The binder covers a largely acidic face of a DUF1918 domain-containing protein from Halobacteria, where several strands lie beside a short helix. It is an antibody Fv, numbered sequentially along each chain rather than by an antibody scheme. All structures and binding effects described here are computed, and none has been measured in a laboratory.

Target sequence: MAEFSTGDTVRIDIPDETDPDHDSYHGGHGRIIDVVKGEITTITGEQIEEPRYRIRLSDGEELELPAHAIRPPIQ

Starting design: VH: QVQLQESGPGLVKPSETLSLTCSISGVSMSGPAWSWIRQSPGKGLEWIGYILSSGSTNYNPSLKSRLTISVDTSKNQFSLKITSVTAADTAVYYCASYKLTYSSSFDYWGQGTPVTVSS VL: EIVLTQSPATLSVSPGGRASLSCRASQSINNNLSWYQQKPGQAPRLVIYGASRLATDISPRFSGSRSGTDFNLTISRMQSGDFAVYFCQQFRNLTFTFGQGTKLEIK

Co-folded model of the target and the binder:
Amino acid sequence: MAEFSTGDTVRIDIPDETDPDHDSYHGGHGRIIDVVKGEITTITGEQIEEPRYRIRLSDGEELELPAHAIRPPIQ
Amino acid sequence: QVQLQESGPGLVKPSETLSLTCSISGVSMSGPAWSWIRQSPGKGLEWIGYILSSGSTNYNPSLKSRLTISVDTSKNQFSLKITSVTAADTAVYYCASYKLTYSSSFDYWGQGTPVTVSS
Amino acid sequence: EIVLTQSPATLSVSPGGRASLSCRASQSINNNLSWYQQKPGQAPRLVIYGASRLATDISPRFSGSRSGTDFNLTISRMQSGDFAVYFCQQFRNLTFTFGQGTKLEIK
């Protein structure tokens, strides 16, 4: 259960090497600047709420990622 | 088969409100960013904004003060309103779906609907 | 604001020939660039995403590449259906921008 708040430092987790976002963002760190309401469809077809996070990277780039794409930071 | 179709008035008077609806079939509204894009000879392709099925929006900052994008998941529709229109708002308006990844793109588009702002 | 500059504005190519279209970003956008084909009276159609990945049902005669902030779309063995206007598009800082287009016309 990953629950994050504004100001938290997080790590981006996009492990699928065939996802073109992998090369750009996987393993990067950022700081949460906002929490946004989102939805996902489960493998059984159920639609559930999942938060999306707006994240500022060290170069100032802002992203919005689903909760399953972020993890606690690595030291 | 995924289909998106724009509908709404093709002629709008200056200072009034432009109002369009996009009807969606063949796909769940959950997941994609449901987007409006317009195209004009003077400005080319311009992204207007998107809405998620949750109701969360993201607007082009240059238009934000005049925009409302809304979603009605029970009707499989989302809509666009632009207030206080001028001739600069004359364009072909497209609805489109965006897969929410940064290296993805707008993969399904409506056919587009022309809107003219004129007295 | 990230500006995408396409060149040339118009490119003339004989059927069966090879086209190379350029899109330059004003700052780094990683691989976050897509290419669209648009024919008269139609909506744009996705051809390349992630700088180099083919969209569904697009011929492998289309290919995309990146060098830093310079991106290219190459079309081999040009067919009649490939003559169109092509746009590049990026998404960074939760904002989309498009290039001004390259018209690819029959020589």

Each round is compared with the parent, the best design up to that point, which is kept unless a variant outranks it.

Round 1 combines heavy-chain Ser28Ile and Ser53Lys with light-chain Asn93His, and predicted binding is weaker. In the parent these residues hydrogen-bond to the target's Gln47, Glu39 and Glu62 backbone, respectively. The variant has no reliable pose, so losing those bonds is only a possible cause.

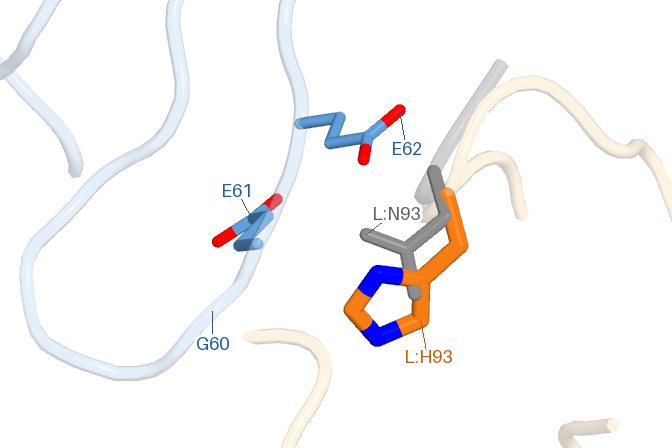
Light-chain Asn93His overlaid on the parent's pose near target Gly60, Glu61 and Glu62, with the old side chain gray, the new one orange and target residues blue. Dashes in these pictures mark polar contacts in a single prediction; only those that persist from model to model count as bonds in the text.

In round 2, heavy-chain Ser28Arg, Tyr50Arg and Ser54Pro plus light-chain Asn30His give a better predicted binder, which becomes the parent. Where Tyr50 only grazed target Glu64, Arg50 forms a salt bridge, albeit near the like charge of target Arg54. His30 keeps its contact with target Ser24, adds Tyr25 and hydrogen-bonds to Glu61. Pro54 trades a bond to the target's Lys37 backbone for packing along Lys37 to Glu39, while Arg28 gives up the bond to Gln47. The new pairings with acidic residues plausibly outweigh these losses.

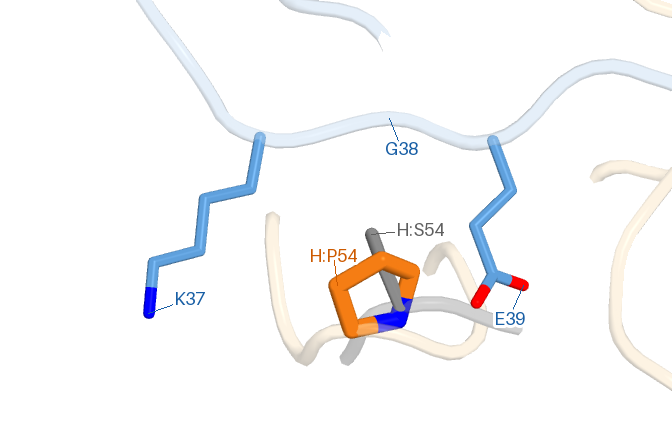
Heavy-chain Ser54Pro beside target Lys37, Gly38 and Glu39.

Round 3 makes heavy-chain Arg28Ser and Arg50Tyr with light-chain His30Leu and Leu94Gly, and ranks far lower. No dependable pose emerges, but the new side chains cannot supply the salt bridge to target Glu64, the hydrogen bond to Glu61, or the leucine's packing against target Arg54, Leu63 and Glu64.

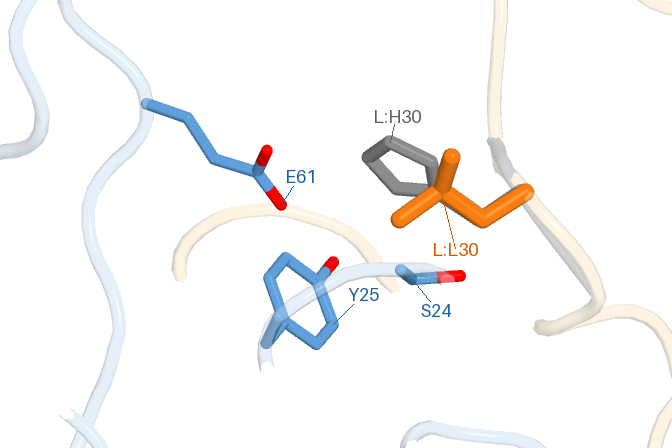
Light-chain His30Leu overlaid on the parent's pose near target Ser24, Tyr25 and Glu61.

Light-chain Asn31Asp and Arg92Gly, in round 4, are predicted to impair binding greatly. Asn31 is peripheral, whereas Arg92 forms salt bridges with target Asp59 and Glu61. The pose is uncertain, but removing a positive charge and adding a negative one probably suits this acidic surface poorly.

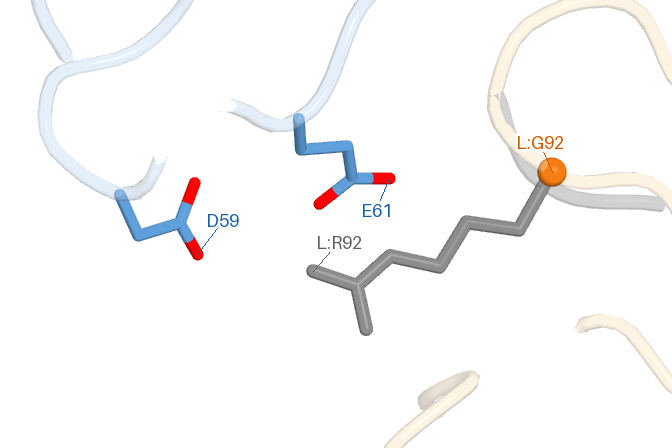
Light-chain Arg92Gly overlaid on the parent's pose near target Asp59 and Glu61.

With heavy-chain Arg50Tyr and light-chain Arg92Tyr, round 5 is expected to be a weaker binder. Its placement is unresolved, but neither tyrosine can replace an arginine's charge pairing with target Glu64, Asp59 or Glu61.

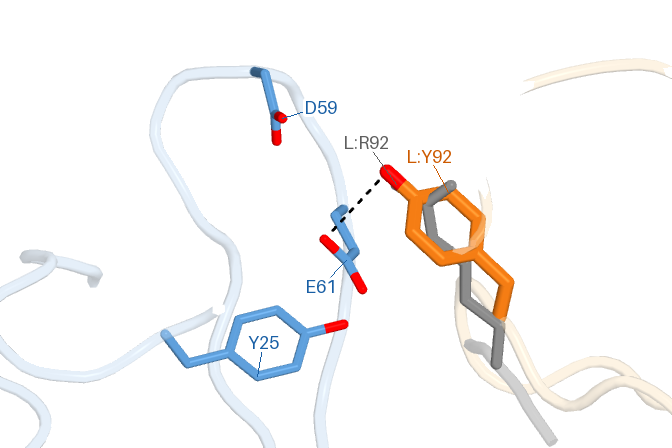
Light-chain Arg92Tyr with target Tyr25, Asp59 and Glu61.

Round 6 tests light-chain Asn31Ser, Arg53Asn and Arg92Tyr, and predicted binding is much weaker. The parent's Arg53 bonds to the target's Thr18 backbone and rests on Pro20. Without a trustworthy pose the effects cannot be separated, though the charge at 92 is again missing.

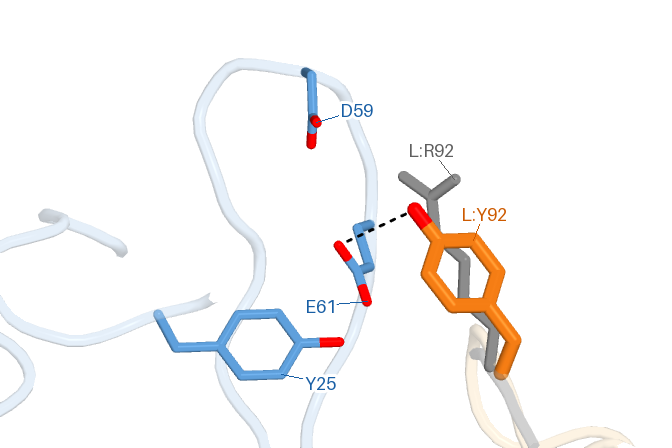
Light-chain Arg92Tyr near target Tyr25, Asp59 and Glu61.

Heavy-chain Ser53Arg, Ser56Thr and Thr57Tyr join light-chain Arg92Leu in round 7, which ranks lower and cannot be placed with confidence. Leucine cannot form the salt bridges of Arg92, and a long arginine may not fit where Ser53 bonds to target Glu39.

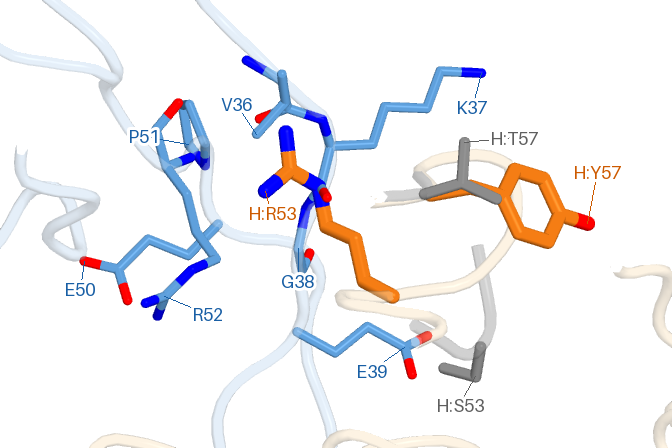
Heavy-chain Thr57Tyr and Ser53Arg overlaid on the parent's pose near target Val36 to Glu39 and Glu50 to Arg52.

Round 8, with heavy-chain Arg28Gly and Ser53Asp and light-chain Asn31Leu, is a poorer predicted binder with no settled pose. Arg28 and Asn31 only brush the target in the parent. Asp53 is a likelier cause, since it would set a negative charge against target Glu39.

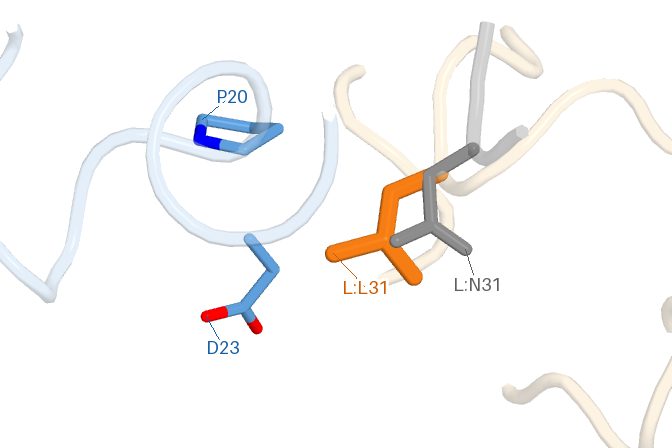
Light-chain Asn31Leu near target Pro20 and Asp23.

In round 9, heavy-chain Ser30Thr and Leu100Ile with light-chain Asn93Gly rank far lower. The original residues engage the target's Glu39 and Gln47, its Arg52, and its Glu61 and Glu62, respectively. Branching near the backbone or glycine's flexibility might disturb these loops, but no reliable pose is available to tell.

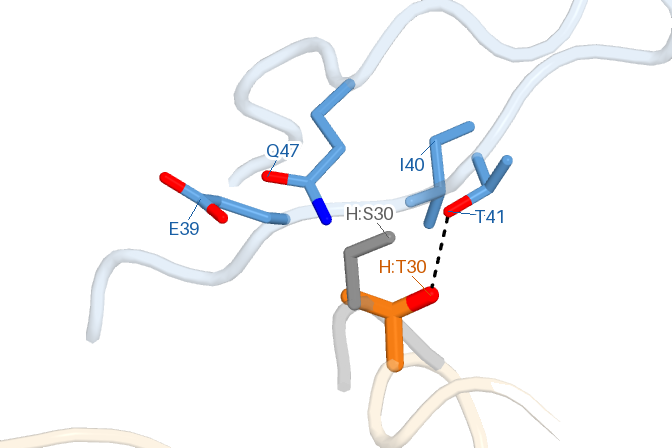
Heavy-chain Ser30Thr with target Glu39, Ile40, Thr41 and Gln47.

Round 10 brings together heavy-chain Arg50Tyr and Tyr102Leu and light-chain Leu94Pro, and is expected to be a much weaker binder. The parent's Tyr102 lies against target Ile14, Asp21 and Leu65. The new pose is doubtful; the changes remove the partner of target Glu64 and alter two packing residues at once.

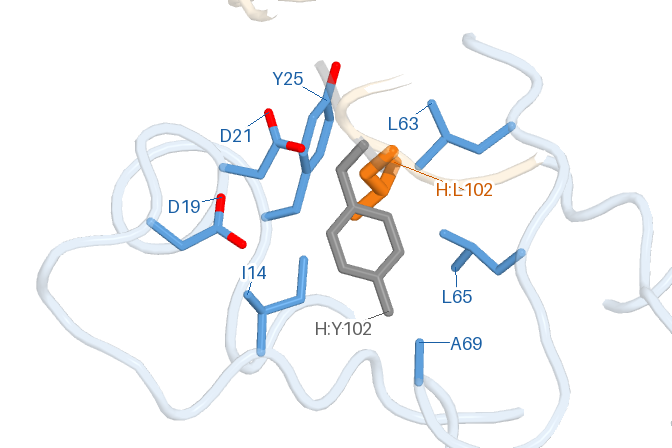
Heavy-chain Tyr102Leu among target Ile14, Asp21, Tyr25, Leu63 and Leu65.

For round 11, heavy-chain Pro32Asp and Tyr102Leu with light-chain Asn31Leu are predicted to improve binding, and all are carried forward. Leu102 nestles against target Asp21, Tyr25, Leu63 and Leu65, and its backbone bonds to Asp21. Asp32 makes no steady contact, Leu31 stays peripheral, and light-chain His30 loses its bond to target Glu61. Leucine's fit to this hydrophobic patch may explain the gain, which suggests that round 10 suffered from its other changes.

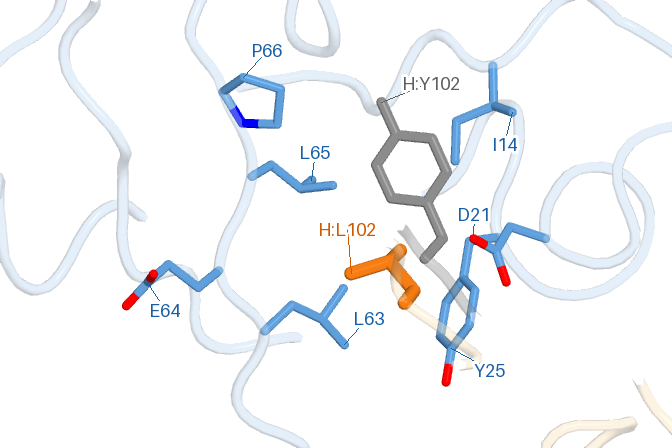
Heavy-chain Tyr102Leu with target Asp21, Tyr25, Leu63 and Leu65.

Round 12 pairs heavy-chain Ser105Gly with light-chain Arg53Ser; predicted binding is stronger, making this the parent. Position 105 has no lasting target contact, and Ser53 gives up the bond to target Thr18 and most contact with Pro20. Elsewhere, light-chain His30 regains its bond to target Glu61 and Leu31 settles onto Pro20, so the benefit may be indirect.

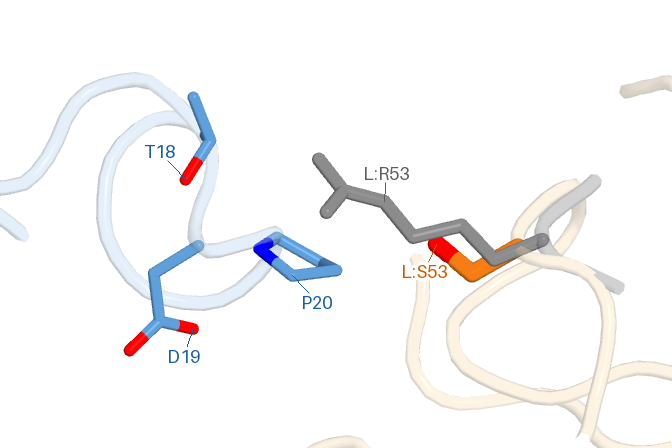
Light-chain Arg53Ser beside target Thr18, Asp19 and Pro20.

Heavy-chain Leu102Val and light-chain Arg92Leu make round 13 a far poorer predicted binder. The pose is unreliable, but valine may be too short for the patch around target Leu63 and Leu65, and Asp59 and Glu61 again lose their arginine.

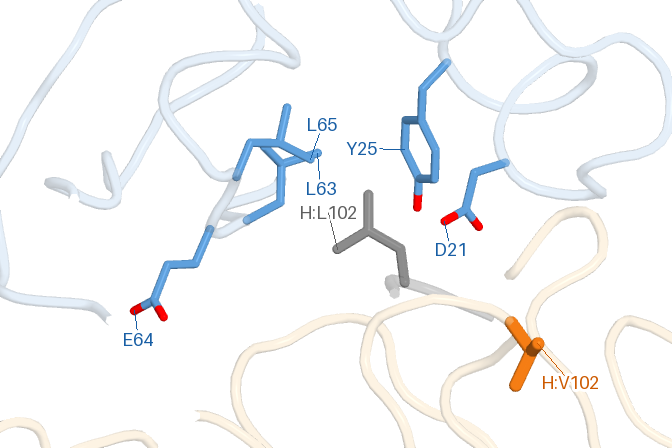
Heavy-chain Leu102Val overlaid on the parent's pose near target Asp21, Tyr25 and Leu63 to Leu65.

Round 14 introduces heavy-chain Ser30Lys, Gly31Ala and Ser56Phe with light-chain Gly50Thr, and ranks far lower. Phe56 adds packing on target Glu64 and Thr50 on Pro20, but the pose shifts. Lys30 loses the serine's contacts with target Glu39 and Gln47, and heavy-chain Ser53 and Pro54 lose their hold on Glu39, Lys37 and Gly38. The added bulk appears to push the loops off this strand.

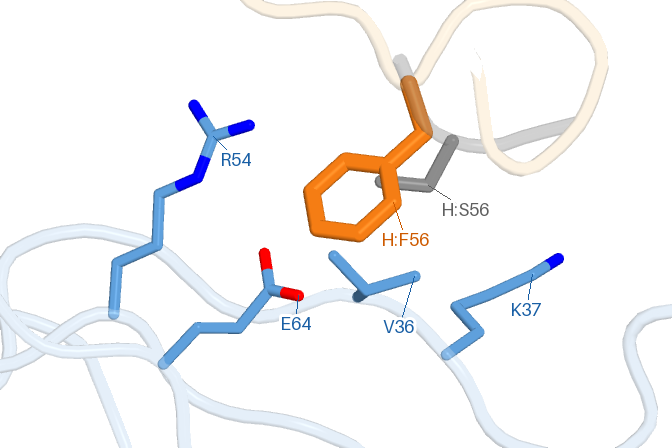
Heavy-chain Ser56Phe with target Val36, Lys37, Arg54 and Glu64.

With heavy-chain Ala33Gly and Pro54Thr, round 15 is expected to be a stronger binder and replaces the parent. Position 33 makes no steady target contact before or after. Thr54 still packs on target Lys37 and Gly38 and restores the bond to the Lys37 backbone, which proline cannot donate and which is a plausible source of the gain.

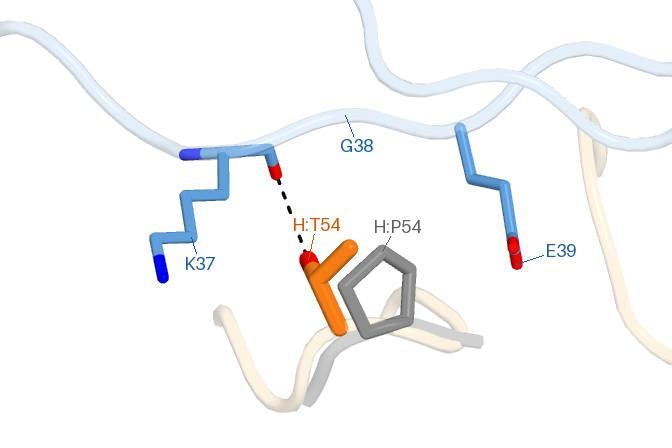
Heavy-chain Pro54Thr beside target Lys37, Gly38 and Glu39.

Light-chain Ser53Phe and Leu94Asn, in round 16, are predicted to impair binding. The antibody adopts a different pose, with Phe53 on target Gly38, Ile40 and Arg52 rather than near Pro20. Asn94 retains none of the leucine's packing, suggesting that a hydrophobic side chain here helps fix the orientation.

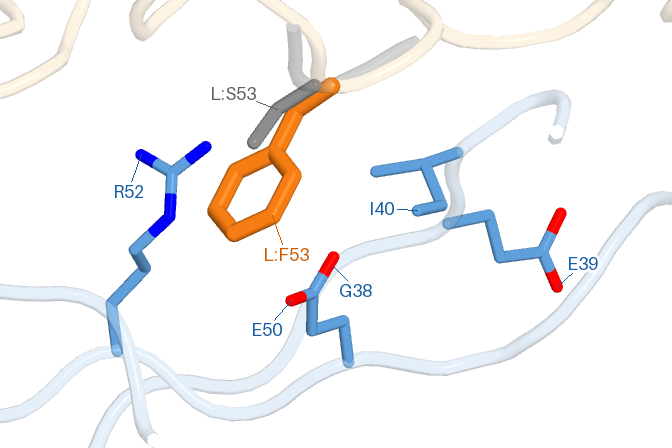
Light-chain Ser53Phe near target Gly38, Ile40 and Arg52, with the parent overlaid on the new pose.

Round 17 tries heavy-chain Arg28Trp and light-chain Asn93Trp, and predicted binding is weaker. Trp28 moves from target Gln47 to Thr41 and Gly45. Trp93 lies on target Gly60 and Glu61 but forfeits the bond to the Glu62 backbone, and light-chain His30 loses its bond to Glu61. Aromatic packing seems not to compensate for those polar contacts.

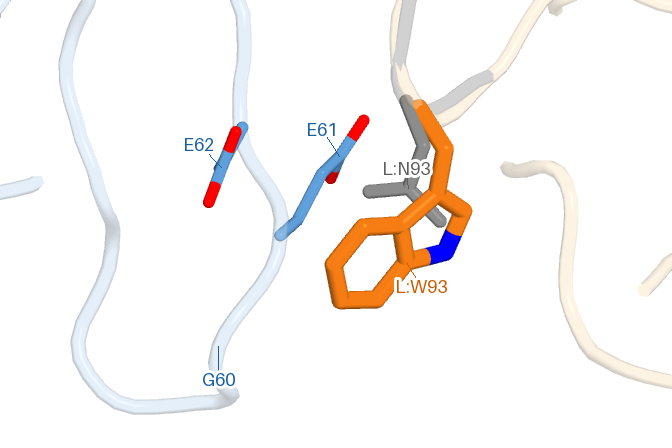
Light-chain Asn93Trp with target Gly60, Glu61 and Glu62.

In round 18, heavy-chain Thr54Gln and Thr101Pro rank far lower. Gln54 keeps only the contact with target Gly38, and heavy-chain Ser30 and Ser53 lose bonds to target Thr41 and Glu39. Pro101, like the threonine, makes only glancing contact. Glutamine may be too long for this site, although proline could also distort CDR-H3.

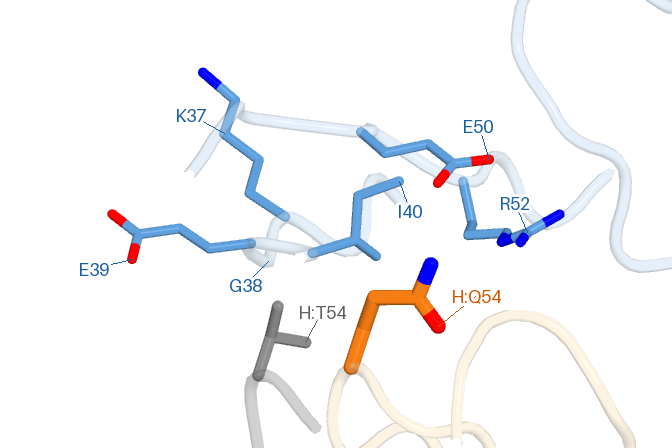
Heavy-chain Thr54Gln near target Lys37, Gly38, Glu39 and Ile40.

The best design is that of round 15, which accumulates the changes of rounds 2, 11, 12 and 15. It ranks far higher than the start and has a confidently predicted interface.

Final design: VH: QVQLQESGPGLVKPSETLSLTCSISGVRMSGDGWSWIRQSPGKGLEWIGRILSTGSTNYNPSLKSRLTISVDTSKNQFSLKITSVTAADTAVYYCASYKLTLSSGFDYWGQGTPVTVSS VL: EIVLTQSPATLSVSPGGRASLSCRASQSIHLNLSWYQQKPGQAPRLVIYGASSLATDISPRFSGSRSGTDFNLTISRMQSGDFAVYFCQQFRNLTFTFGQGTKLEIK

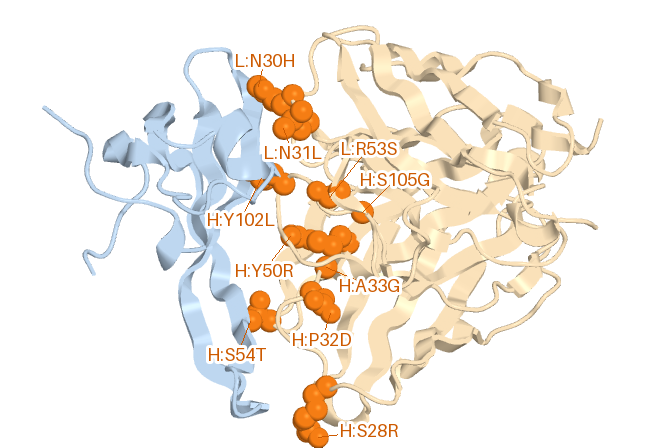
The final complex, with the target pale blue, the binder pale orange and side chains that differ from the start as orange spheres.

On this target, the predictions favor well-placed positive charge: light-chain Arg92 against target Asp59 and Glu61, and heavy-chain Arg50 against Glu64. They favor leucine at heavy-chain 102, on target Tyr25, Leu63 and Leu65, and at light-chain 94, on target Arg54, Leu63 and Glu64. Small hydroxyl side chains suit heavy-chain 30, 53 and 54 along the target's Lys37 to Thr41 strand, and heavy-chain 103 at target Asp21. Light-chain His30 and Asn93 supply hydrogen bonds to target Glu61 and the Glu62 backbone.

The predictions argue against removing either salt-bridging arginine, replacing those leucines with smaller or polar residues, putting long or charged side chains at the three small sites along the strand, and trading hydrogen bonds for aromatic bulk. Because every round combines changes, each single-position preference remains an inference.